Target: ArsR family transcriptional regulator from Halorussus (possibly one domain of it): MSRDPPHDADGDAPSVERTLRVLAADRRRETLSFLFDYDGDAVAVEELAEEVADGDATERTYQSLHHAHLPKLDDAGIVSYERRDERVSLAGDQSRVEELLAAADTVSN
Starting nanobody, numbered sequentially along the chain as shown: EVQLVESGGGLVQAGGSLGLSCSASGLKFSRNAMGWYRQAPGKQREFVARIGFLGRTNYADTVKGRFTISRDNAKNTVYLQMNSLKPEDTAVYYCSSKRRGEPEYWGQGTLVTVSS

In silico complex, binder last:
């Protein structure tokens, strides 16, 4: 049975469960860690890839960001990904994501 | 009120090492990116190193391999270990704190002098 009422009865931002699923990938957490520390508004995806890639993996990192990770973060409302311009920024106030990242980092380390 | 207090500056011979620290109060330290900047006489303030709230580090090219930034969230303190110091590292070193959506905060600076 497909139940697709909007979750407007709760009126909340994306659920904690949805947010945790988005944060499950190391690459997405690395990306958000960089974006939270970034001193500008938006960053070029090429620059982001250079910053989060390890060594000579920049091209592979760029492809995974462009095709998978940034779209998922954008769909979840966490980043604003301008595909045409290949620029990405945090979408508004992401204090909840910041708190969850800090908690996840404590457990992982 | 936010306060950032640097310490550890002083006179050191070229090739030597010096450790700086910056104690923070009045903010949620564990949620702030922390940084070090420096300003030599007659020059503009320049970036030295930054450490994100999750521990990601960035360095200016002029200090890579010689300087190490670290943080201790339990002590609300960020550190800058400076090795292989050169006379051109002589500057006032400033601690900075930045969190998205908040003003950037600065310490008063600590003088590092590297003699030949």
């Amino acid at each position: 049975m497909s139940r697709d009422p909007p979750h407007d009865a709760d009126g909340d931002a994306p659920s904690v469960e949805r947010t945790l699923r988005v944060l499950a990938a190391d690459r997405r957490r690395e990306t958000l860690s960089f974006l939270f520390d970034y001193d500008g508004d938006a960053v070029a995806v090429e620059e982001l890839a250079e910053e989060v890639a390890d060594g000579d993996a920049t091209e592979r990192t760029y492809q995974s960001l462009h095709h998978a990770h940034l779209p998922k973060l954008d769909d979840a409302g966490i980043v604003s990904y301008e595909r045409r311009d290949e620029r990405v920024s945090l979408a508004g106030d992401q204090s909840r994501v910041e708190e969850l990242l800090a908690a996840a980092d404590t457990v992982s380390n | 009120e936010v306060q950032l207090v640097e310490s550890g500056g002083g006179l050191v011979q070229a090739g030597g090492s010096l450790g700086l620290s910056c104690s923070a109060s009045g903010l949620k330290f564990s949620r702030n990116a922390m940084g070090w900047y420096r300003q030599a006489p007659g020059k503009q303030r320049e970036f030295v190193a930054r450490i994100g709230f999750l521990g990601r580090t960035n360095y200016a090219d002029t200090v890579k391999g010689r300087f190490t930034i670290s943080r201790d969230n339990a002590k609300n303190t960020v550190y800058l270990q400076m090795n292989s110091l050169k006379p051109e590292d002589t500057a006032v070193y400033y601690c900075s704190s930045k969190r998205r959506g908040e003003p950037e905060y600065w310490g008063q600076g600590t003088l590092v002098t590297v003699s030949s």
All structures and binding outcomes described here were computed, not measured.

Here R50K and G101S were examined together. Predicted binding to the target was diminished by them, and the starting nanobody stayed the current lead. Arg50, in CDR2, had made only slight contact with the target's Asp37, and Gly101, in CDR3, had no lasting contact. The edited design could not be placed reliably, so its new contacts are unknown. R50K kept the positive charge, and the old contacts were too sparse to explain the loss.

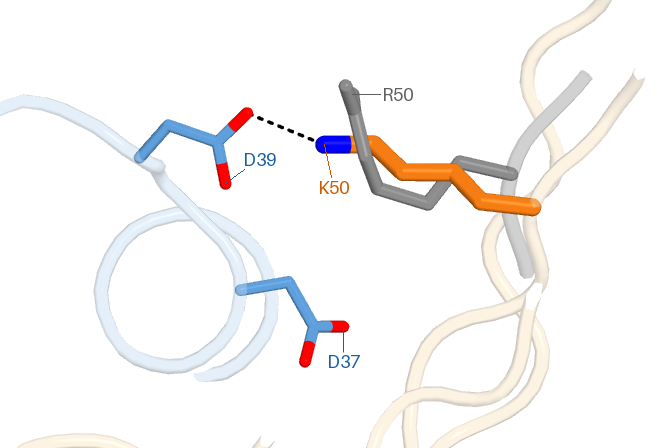
Close-up of R50K, with the old side chain in gray, the new one in orange and the target's Asp37 and Asp39 in blue. Throughout, dashed lines are the polar contacts of just the one model drawn; the discussion ignores those that don't recur across predictions.

Note on R56H and R99Q: predicted binding went down sharply, and neither edit was kept. In the current lead, Arg56 of CDR2 packed against the target's Phe34 and Glu51, formed a salt bridge with Glu51 and hydrogen-bonded to that residue's backbone. Arg99 of CDR3 formed a salt bridge with the target's Glu98. No trustworthy pose emerged for the pair. A likely reason is lost positive charge opposite Glu51, since histidine is mostly neutral, but the two edits were not separated.

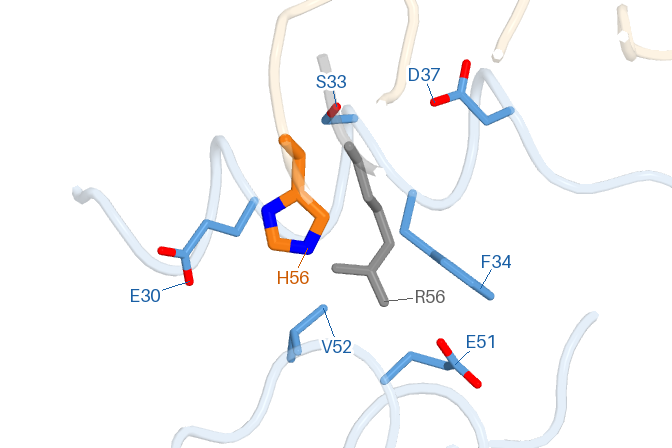
Close-up of R56H, with the target's Phe34, Asp37 and Glu51 among the residues drawn.

Per the modelling, L54F and R100Y together appeared to compromise binding badly, so the current lead was unchanged. Leu54, in CDR2, had packed against the target's Ser33, Leu101 and Asp105. Arg100, in CDR3, had packed against the target's Leu90. Phenylalanine kept position 54 greasy but made it bulkier, while tyrosine removed a positive charge at position 100. The model did not settle on a position for this design, and the old contacts do not show which change mattered.

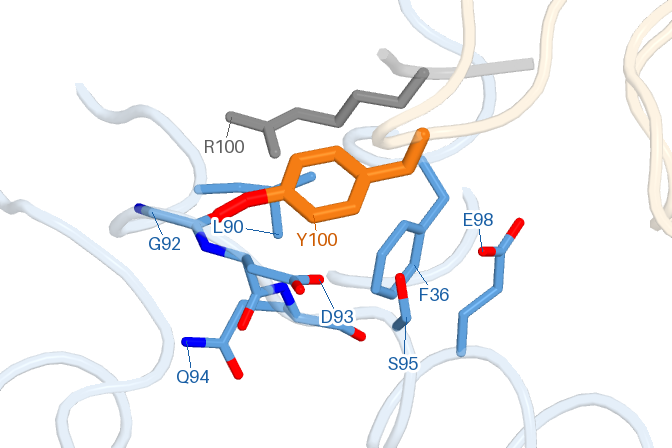
Close-up of R100Y, with the target's Leu90, Asp93 and Glu98 among the residues drawn.

The model said that T57I and K98R, taken together, strengthened the interface with the target, a plain predicted gain. Both edits were carried forward in a new current lead. Residue 57, in CDR2, had no stable target contact before or after. At position 98, in CDR3, lysine had only brushed the target's Asp39, whereas arginine packed against it. Arginine is also positively charged and is larger, which probably suited this acidic spot. The share owed to T57I is unknown.

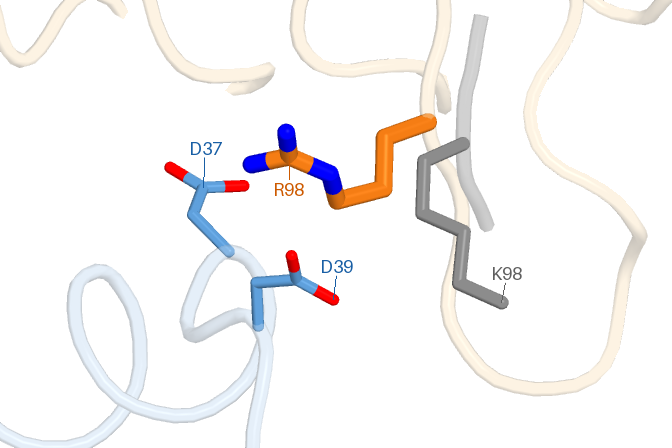
Close-up of K98R, with the target's Asp37 and Asp39 drawn.

Here R50K and R99Y were examined on the new lead. Predicted binding to the target was greatly diminished by them, and both were dropped. Arg50 had no stable target contact at this stage, while Arg99 still held its salt bridge with the target's Glu98. The edited complex gave no pose firm enough to read. Tyrosine gave up the charge at position 99, but R50K had now been present in two weaker designs, so the contacts leave the cause open.

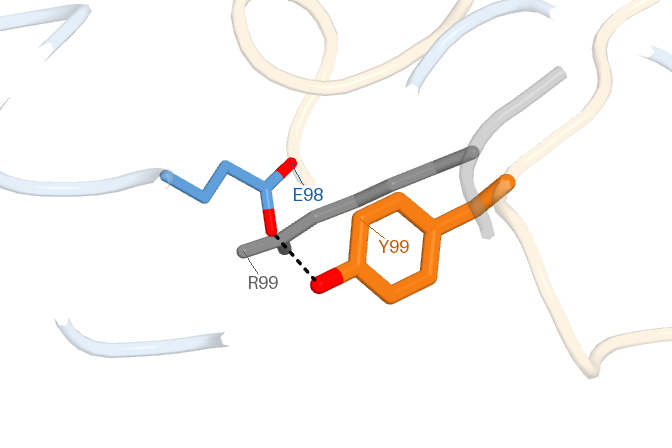
Close-up of R99Y, with the target's Glu98 drawn.

Note on R99Y and G101S: predicted binding went up by a large margin, and the current lead now carried both, along with T57I and K98R. Tyr99 replaced the salt bridge to the target's Glu98 with a hydrogen bond and packing on the same residue. Ser101 packed against the target's Asp39, where glycine had made no stable contact.

Elsewhere, the backbone of Phe53 gained a hydrogen bond to the target's Asp37. Arg100 gained a salt bridge with Asp93 and a hydrogen bond to its backbone, while losing its contacts with Leu90 and Gly92. Asn58 lost its hydrogen bond to Glu51. Tyrosine can both pack and hydrogen-bond, which may have helped, but R99Y had fared poorly beside R50K, so the gain belongs to the pair.

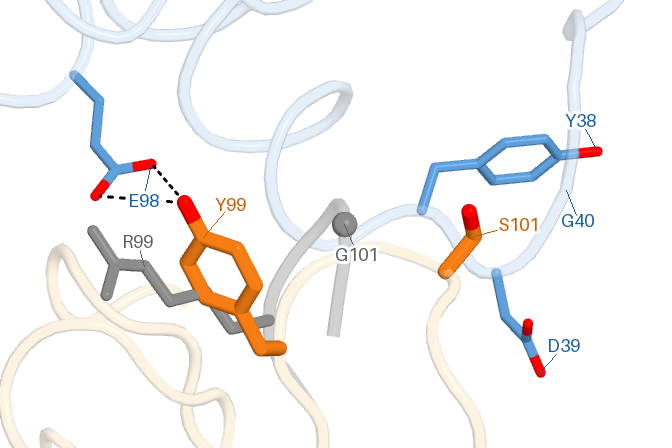
Close-up of R99Y and G101S, with the target's Tyr38, Asp39, Gly40 and Glu98 drawn.

Per the modelling, F53G and Y99R together appeared to compromise binding severely, and the current lead stood. Phe53, in CDR2, had packed against the target's Phe36, Glu98 and Ala102, with its backbone hydrogen-bonded to Asp37. Tyr99 had packed on and hydrogen-bonded to Glu98. The complex could not be modelled with confidence. Glycine has no side chain to replace the phenylalanine ring, a probable cause, although Y99R also restored the earlier arginine.

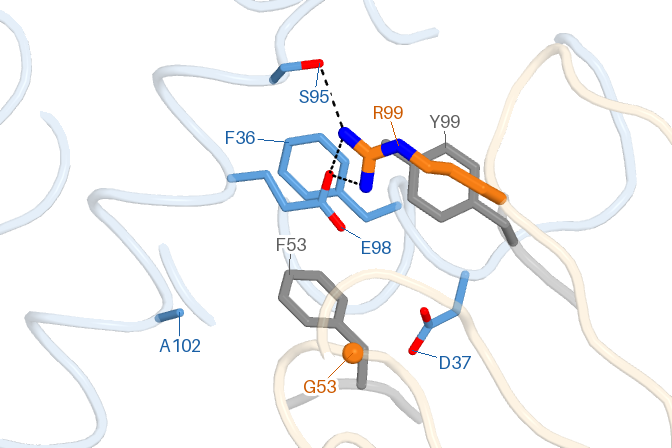
Close-up of F53G and Y99R, with the target's Phe36, Asp37, Glu98 and Ala102 among the residues drawn.

The model said that A33G and R98Q together weakened the interface with the target, by a large predicted margin. Neither was kept. Ala33, in CDR1, had packed against the target's Asp37. Arg98 had packed against Asp39 and hydrogen-bonded to the backbone of Asp37. The new arrangement was too uncertain to interpret. Glutamine is polar but shorter and uncharged, so it probably could not replace arginine's contacts; the effect of A33G remains unseparated.

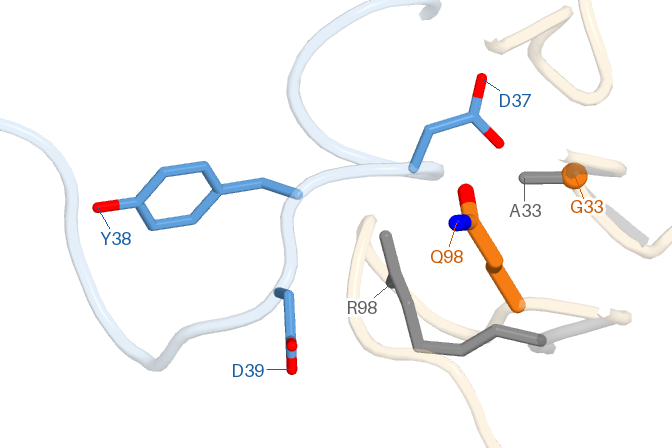
Close-up of R98Q and A33G, laid onto the earlier design's pose, with the target's Asp37, Tyr38 and Asp39 drawn.

Here R31H and R98M were examined. Predicted binding to the target was heavily diminished by them, and the current lead stayed in place. Arg31, in CDR1, had formed salt bridges with the target's Glu98 and Glu99 and packed against Glu98 and Ala102. Arg98 had its contacts with Asp37 and Asp39. No convincing placement was found afterward. The edits removed a full positive charge at each position on an acidic surface, which likely counted against the pair.

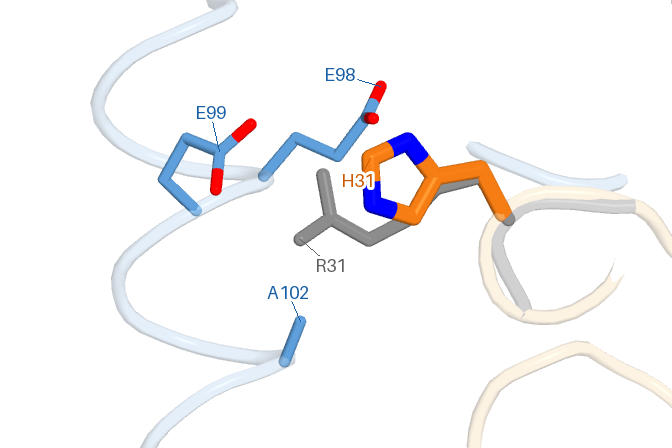
Close-up of R31H, laid onto the earlier design's pose, with the target's Glu98, Glu99 and Ala102 drawn.

Note on F53S and R98K: predicted binding went down by a wide margin, and both were set aside. This complex could be read. Ser53 kept the backbone hydrogen bond to the target's Asp37 and added a side-chain one, but the packing on Phe36, Glu98 and Ala102 was gone. Lys98 packed against Asp39 and formed a salt bridge with it, but lost arginine's hydrogen bond to the Asp37 backbone. Arg31 also lost its packing on Glu98 and Ala102. The small, polar serine probably could not make up for the lost aromatic surface.

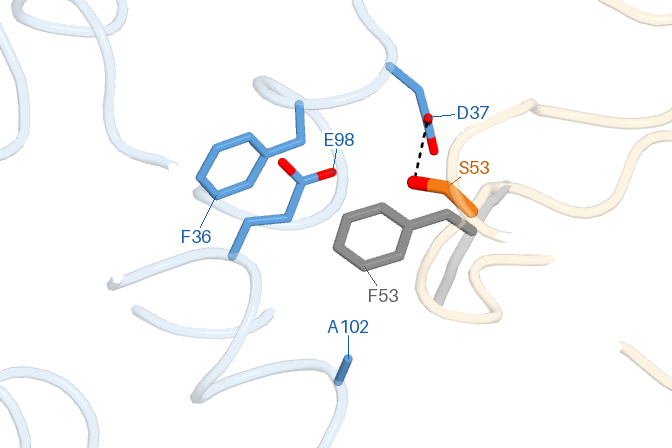
Close-up of F53S, with the target's Phe36, Asp37, Glu98 and Ala102 drawn.

Per the modelling, L54W and Y99V together appeared to compromise binding strongly, leaving the current lead as it was. Trp54 touched more of the target than leucine had: it packed against Ser33, Asp37, Glu98, Leu101 and Ala102 and hydrogen-bonded to Glu98, with a backbone hydrogen bond to Asp37. Val99, however, had no stable contact where tyrosine had engaged Glu98. The binder also shifted, and Phe53 lost its packing on Phe36. Valine cannot hydrogen-bond through its side chain, a possible factor, but the added tryptophan contacts clearly did not bring a predicted gain.

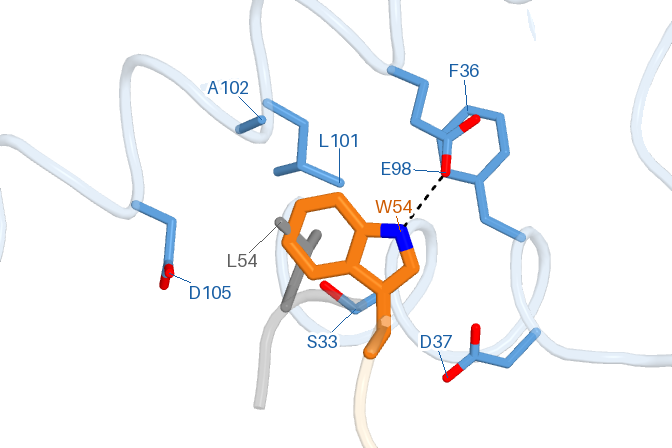
Close-up of L54W, with the target's Ser33, Asp37, Glu98, Leu101 and Ala102 among the residues drawn.

The model said that G52A and R98K together weakened the interface with the target, again by a large predicted margin, and neither was adopted. Residue 52, in CDR2, made only a passing contact with the target's Asp37 as glycine and as alanine. Lys98 merely grazed Asp39, without arginine's firmer packing or its hydrogen bond to the Asp37 backbone. Arg31 lost its salt bridge with Glu98, and Phe53 lost its backbone hydrogen bond to Asp37. Lysine's positive charge alone was apparently not enough to hold these contacts.

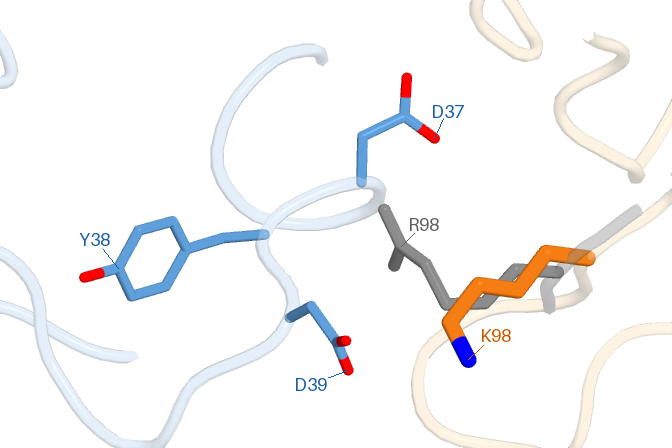
Close-up of R98K, with the target's Asp37, Tyr38 and Asp39 drawn.

Here R31G and S101R were examined. Predicted binding to the target was greatly diminished by them, and the current lead was retained. Arg31 had supplied salt bridges to the target's Glu98 and Glu99, and Ser101 had packed against Asp39. The resulting pose was not dependable. Glycine removed both the charge and the side chain at position 31, a likely reason for the drop, though the larger residue at position 101 may have contributed.

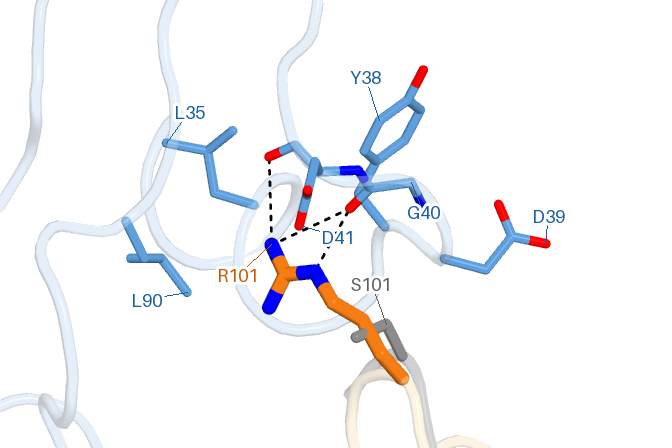
Close-up of S101R, with the target's Tyr38, Asp39 and Gly40 among the residues drawn.

Note on K28T and R98K: predicted binding went down steeply, and the current lead was kept. Lys28, in CDR1, had no stable target contact. Arg98 had packed against the target's Asp39 and hydrogen-bonded to the backbone of Asp37. The model offered no clear view of the edited interface. Loss of the arginine contacts is a plausible reason, but nothing here isolates it from K28T.

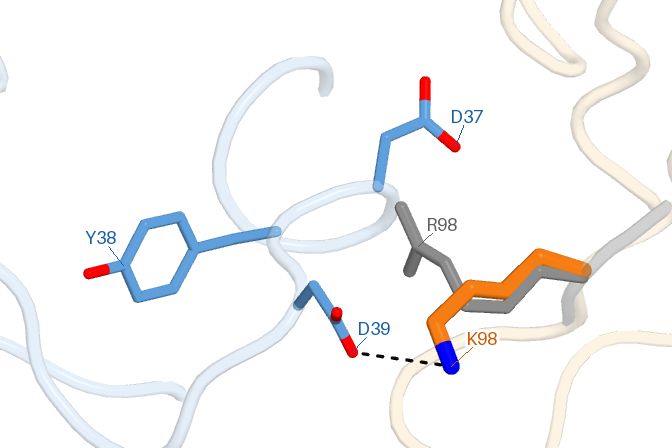
Close-up of R98K, with the target's Asp37, Tyr38 and Asp39 drawn.

Per the modelling, R56P and R98Y together appeared to compromise binding greatly, and both were discarded. Arg56 had held the target's Glu51 by a salt bridge and a hydrogen bond to its backbone while packing on Phe34. Arg98 had engaged Asp37 and Asp39. The new contacts could not be assigned. Proline and tyrosine are both uncharged, so the pair probably lost favorable attraction to the target's acids.

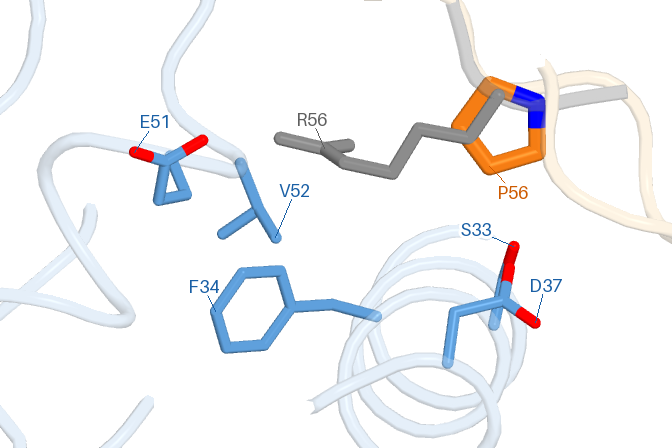
Close-up of R56P, laid onto the earlier design's pose, with the target's Phe34, Asp37 and Glu51 among the residues drawn.

The model said that G52K and S101H together weakened the interface with the target, with a large predicted loss, so the current lead held. Gly52 had barely met the target's Asp37, and Ser101 had packed against Asp39. No secure pose was available for comparison. Both replacements were much larger than the originals, and crowding is a possible reason, but the contacts do not confirm it.

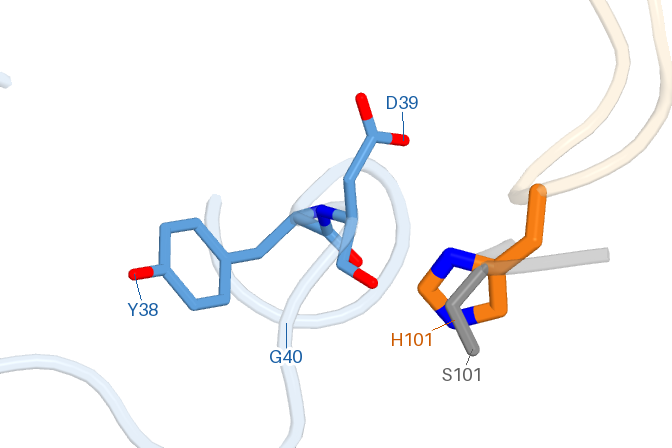
Close-up of S101H, with the target's Tyr38, Asp39 and Gly40 drawn.

Here F53L and R56W were examined. Predicted binding to the target was severely diminished by them, and neither was carried forward. Phe53 had packed against the target's Phe36, Glu98 and Ala102, and Arg56 had paired with Glu51. The modelled position of the edited binder was unreliable. Tryptophan could not replace arginine's charge opposite Glu51, a probable cause; whether leucine at position 53 would serve on its own was left unresolved.

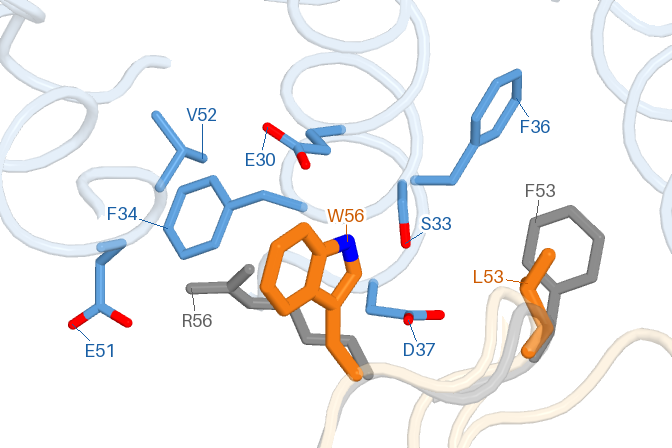
Close-up of R56W and F53L, laid onto the earlier design's pose, with the target's Phe34, Phe36, Asp37 and Glu51 among the residues drawn.

Note on R56S and S101K: predicted binding went down markedly, by a large margin, and the current lead was unchanged. Arg56 had made its salt bridge and backbone-directed hydrogen bond to the target's Glu51, and Ser101 had packed against Asp39. The edited pair yielded no pose that could be trusted. Serine is short and uncharged, so it probably could not span the same contacts, but S101K was not tested apart from it.

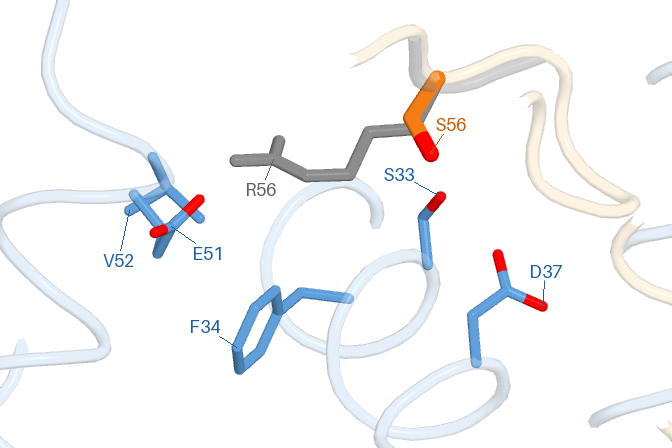
Close-up of R56S, laid onto the earlier design's pose, with the target's Phe34, Asp37 and Glu51 among the residues drawn.

The best design overall was therefore the one carrying T57I, K98R, R99Y and G101S, predicted to bind far better than the starting nanobody: EVQLVESGGGLVQAGGSLGLSCSASGLKFSRNAMGWYRQAPGKQREFVARIGFLGRINYADTVKGRFTISRDNAKNTVYLQMNSLKPEDTAVYYCSSRYRSEPEYWGQGTLVTVSS

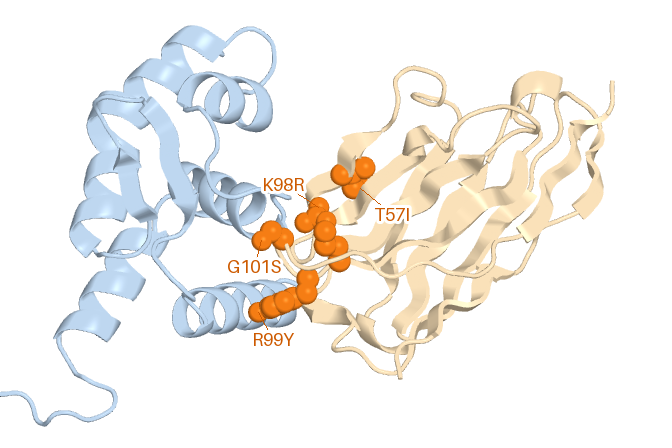
The whole final complex, with the target in pale blue, the binder in pale orange and the side chains that differ from the start shown as orange spheres.

The predictions favor a binder that meets this acidic surface with well-placed arginines around an aromatic and greasy center. Arg56 faced the target's Glu51, and Arg31 faced Glu98 and Glu99; every replacement tried at these positions lacked arginine's full positive charge and came with a large predicted loss. Arg98 served Asp37 and Asp39, and even lysine did not match it in three separate pairings. Arg100 reached Asp93 and Glu98, though its only replacement, tyrosine, was tried beside L54F.

Between these charges, the predictions favor phenylalanine at position 53, against the target's Phe36 and Ala102, and leucine at position 54, against Leu101. Larger aromatics at 54 did not help in the pairs tried. Tyrosine at position 99 suited Glu98 when serine was at 101, but not when R50K was present. At 101, small serine did well in that pairing, while arginine, histidine and lysine all appeared in much weaker designs.

What to avoid, on these predictions, is giving up arginine at 31, 56 or 98, trimming Phe53 to glycine or serine, or placing a bulky residue at 101. Arg50 is also best left alone, since R50K featured in two weaker designs. Because every edit was tested in a pair, these remain cautious readings, and the separate effects of T57I, A33G, K28T and the changes at Gly52 are still unknown.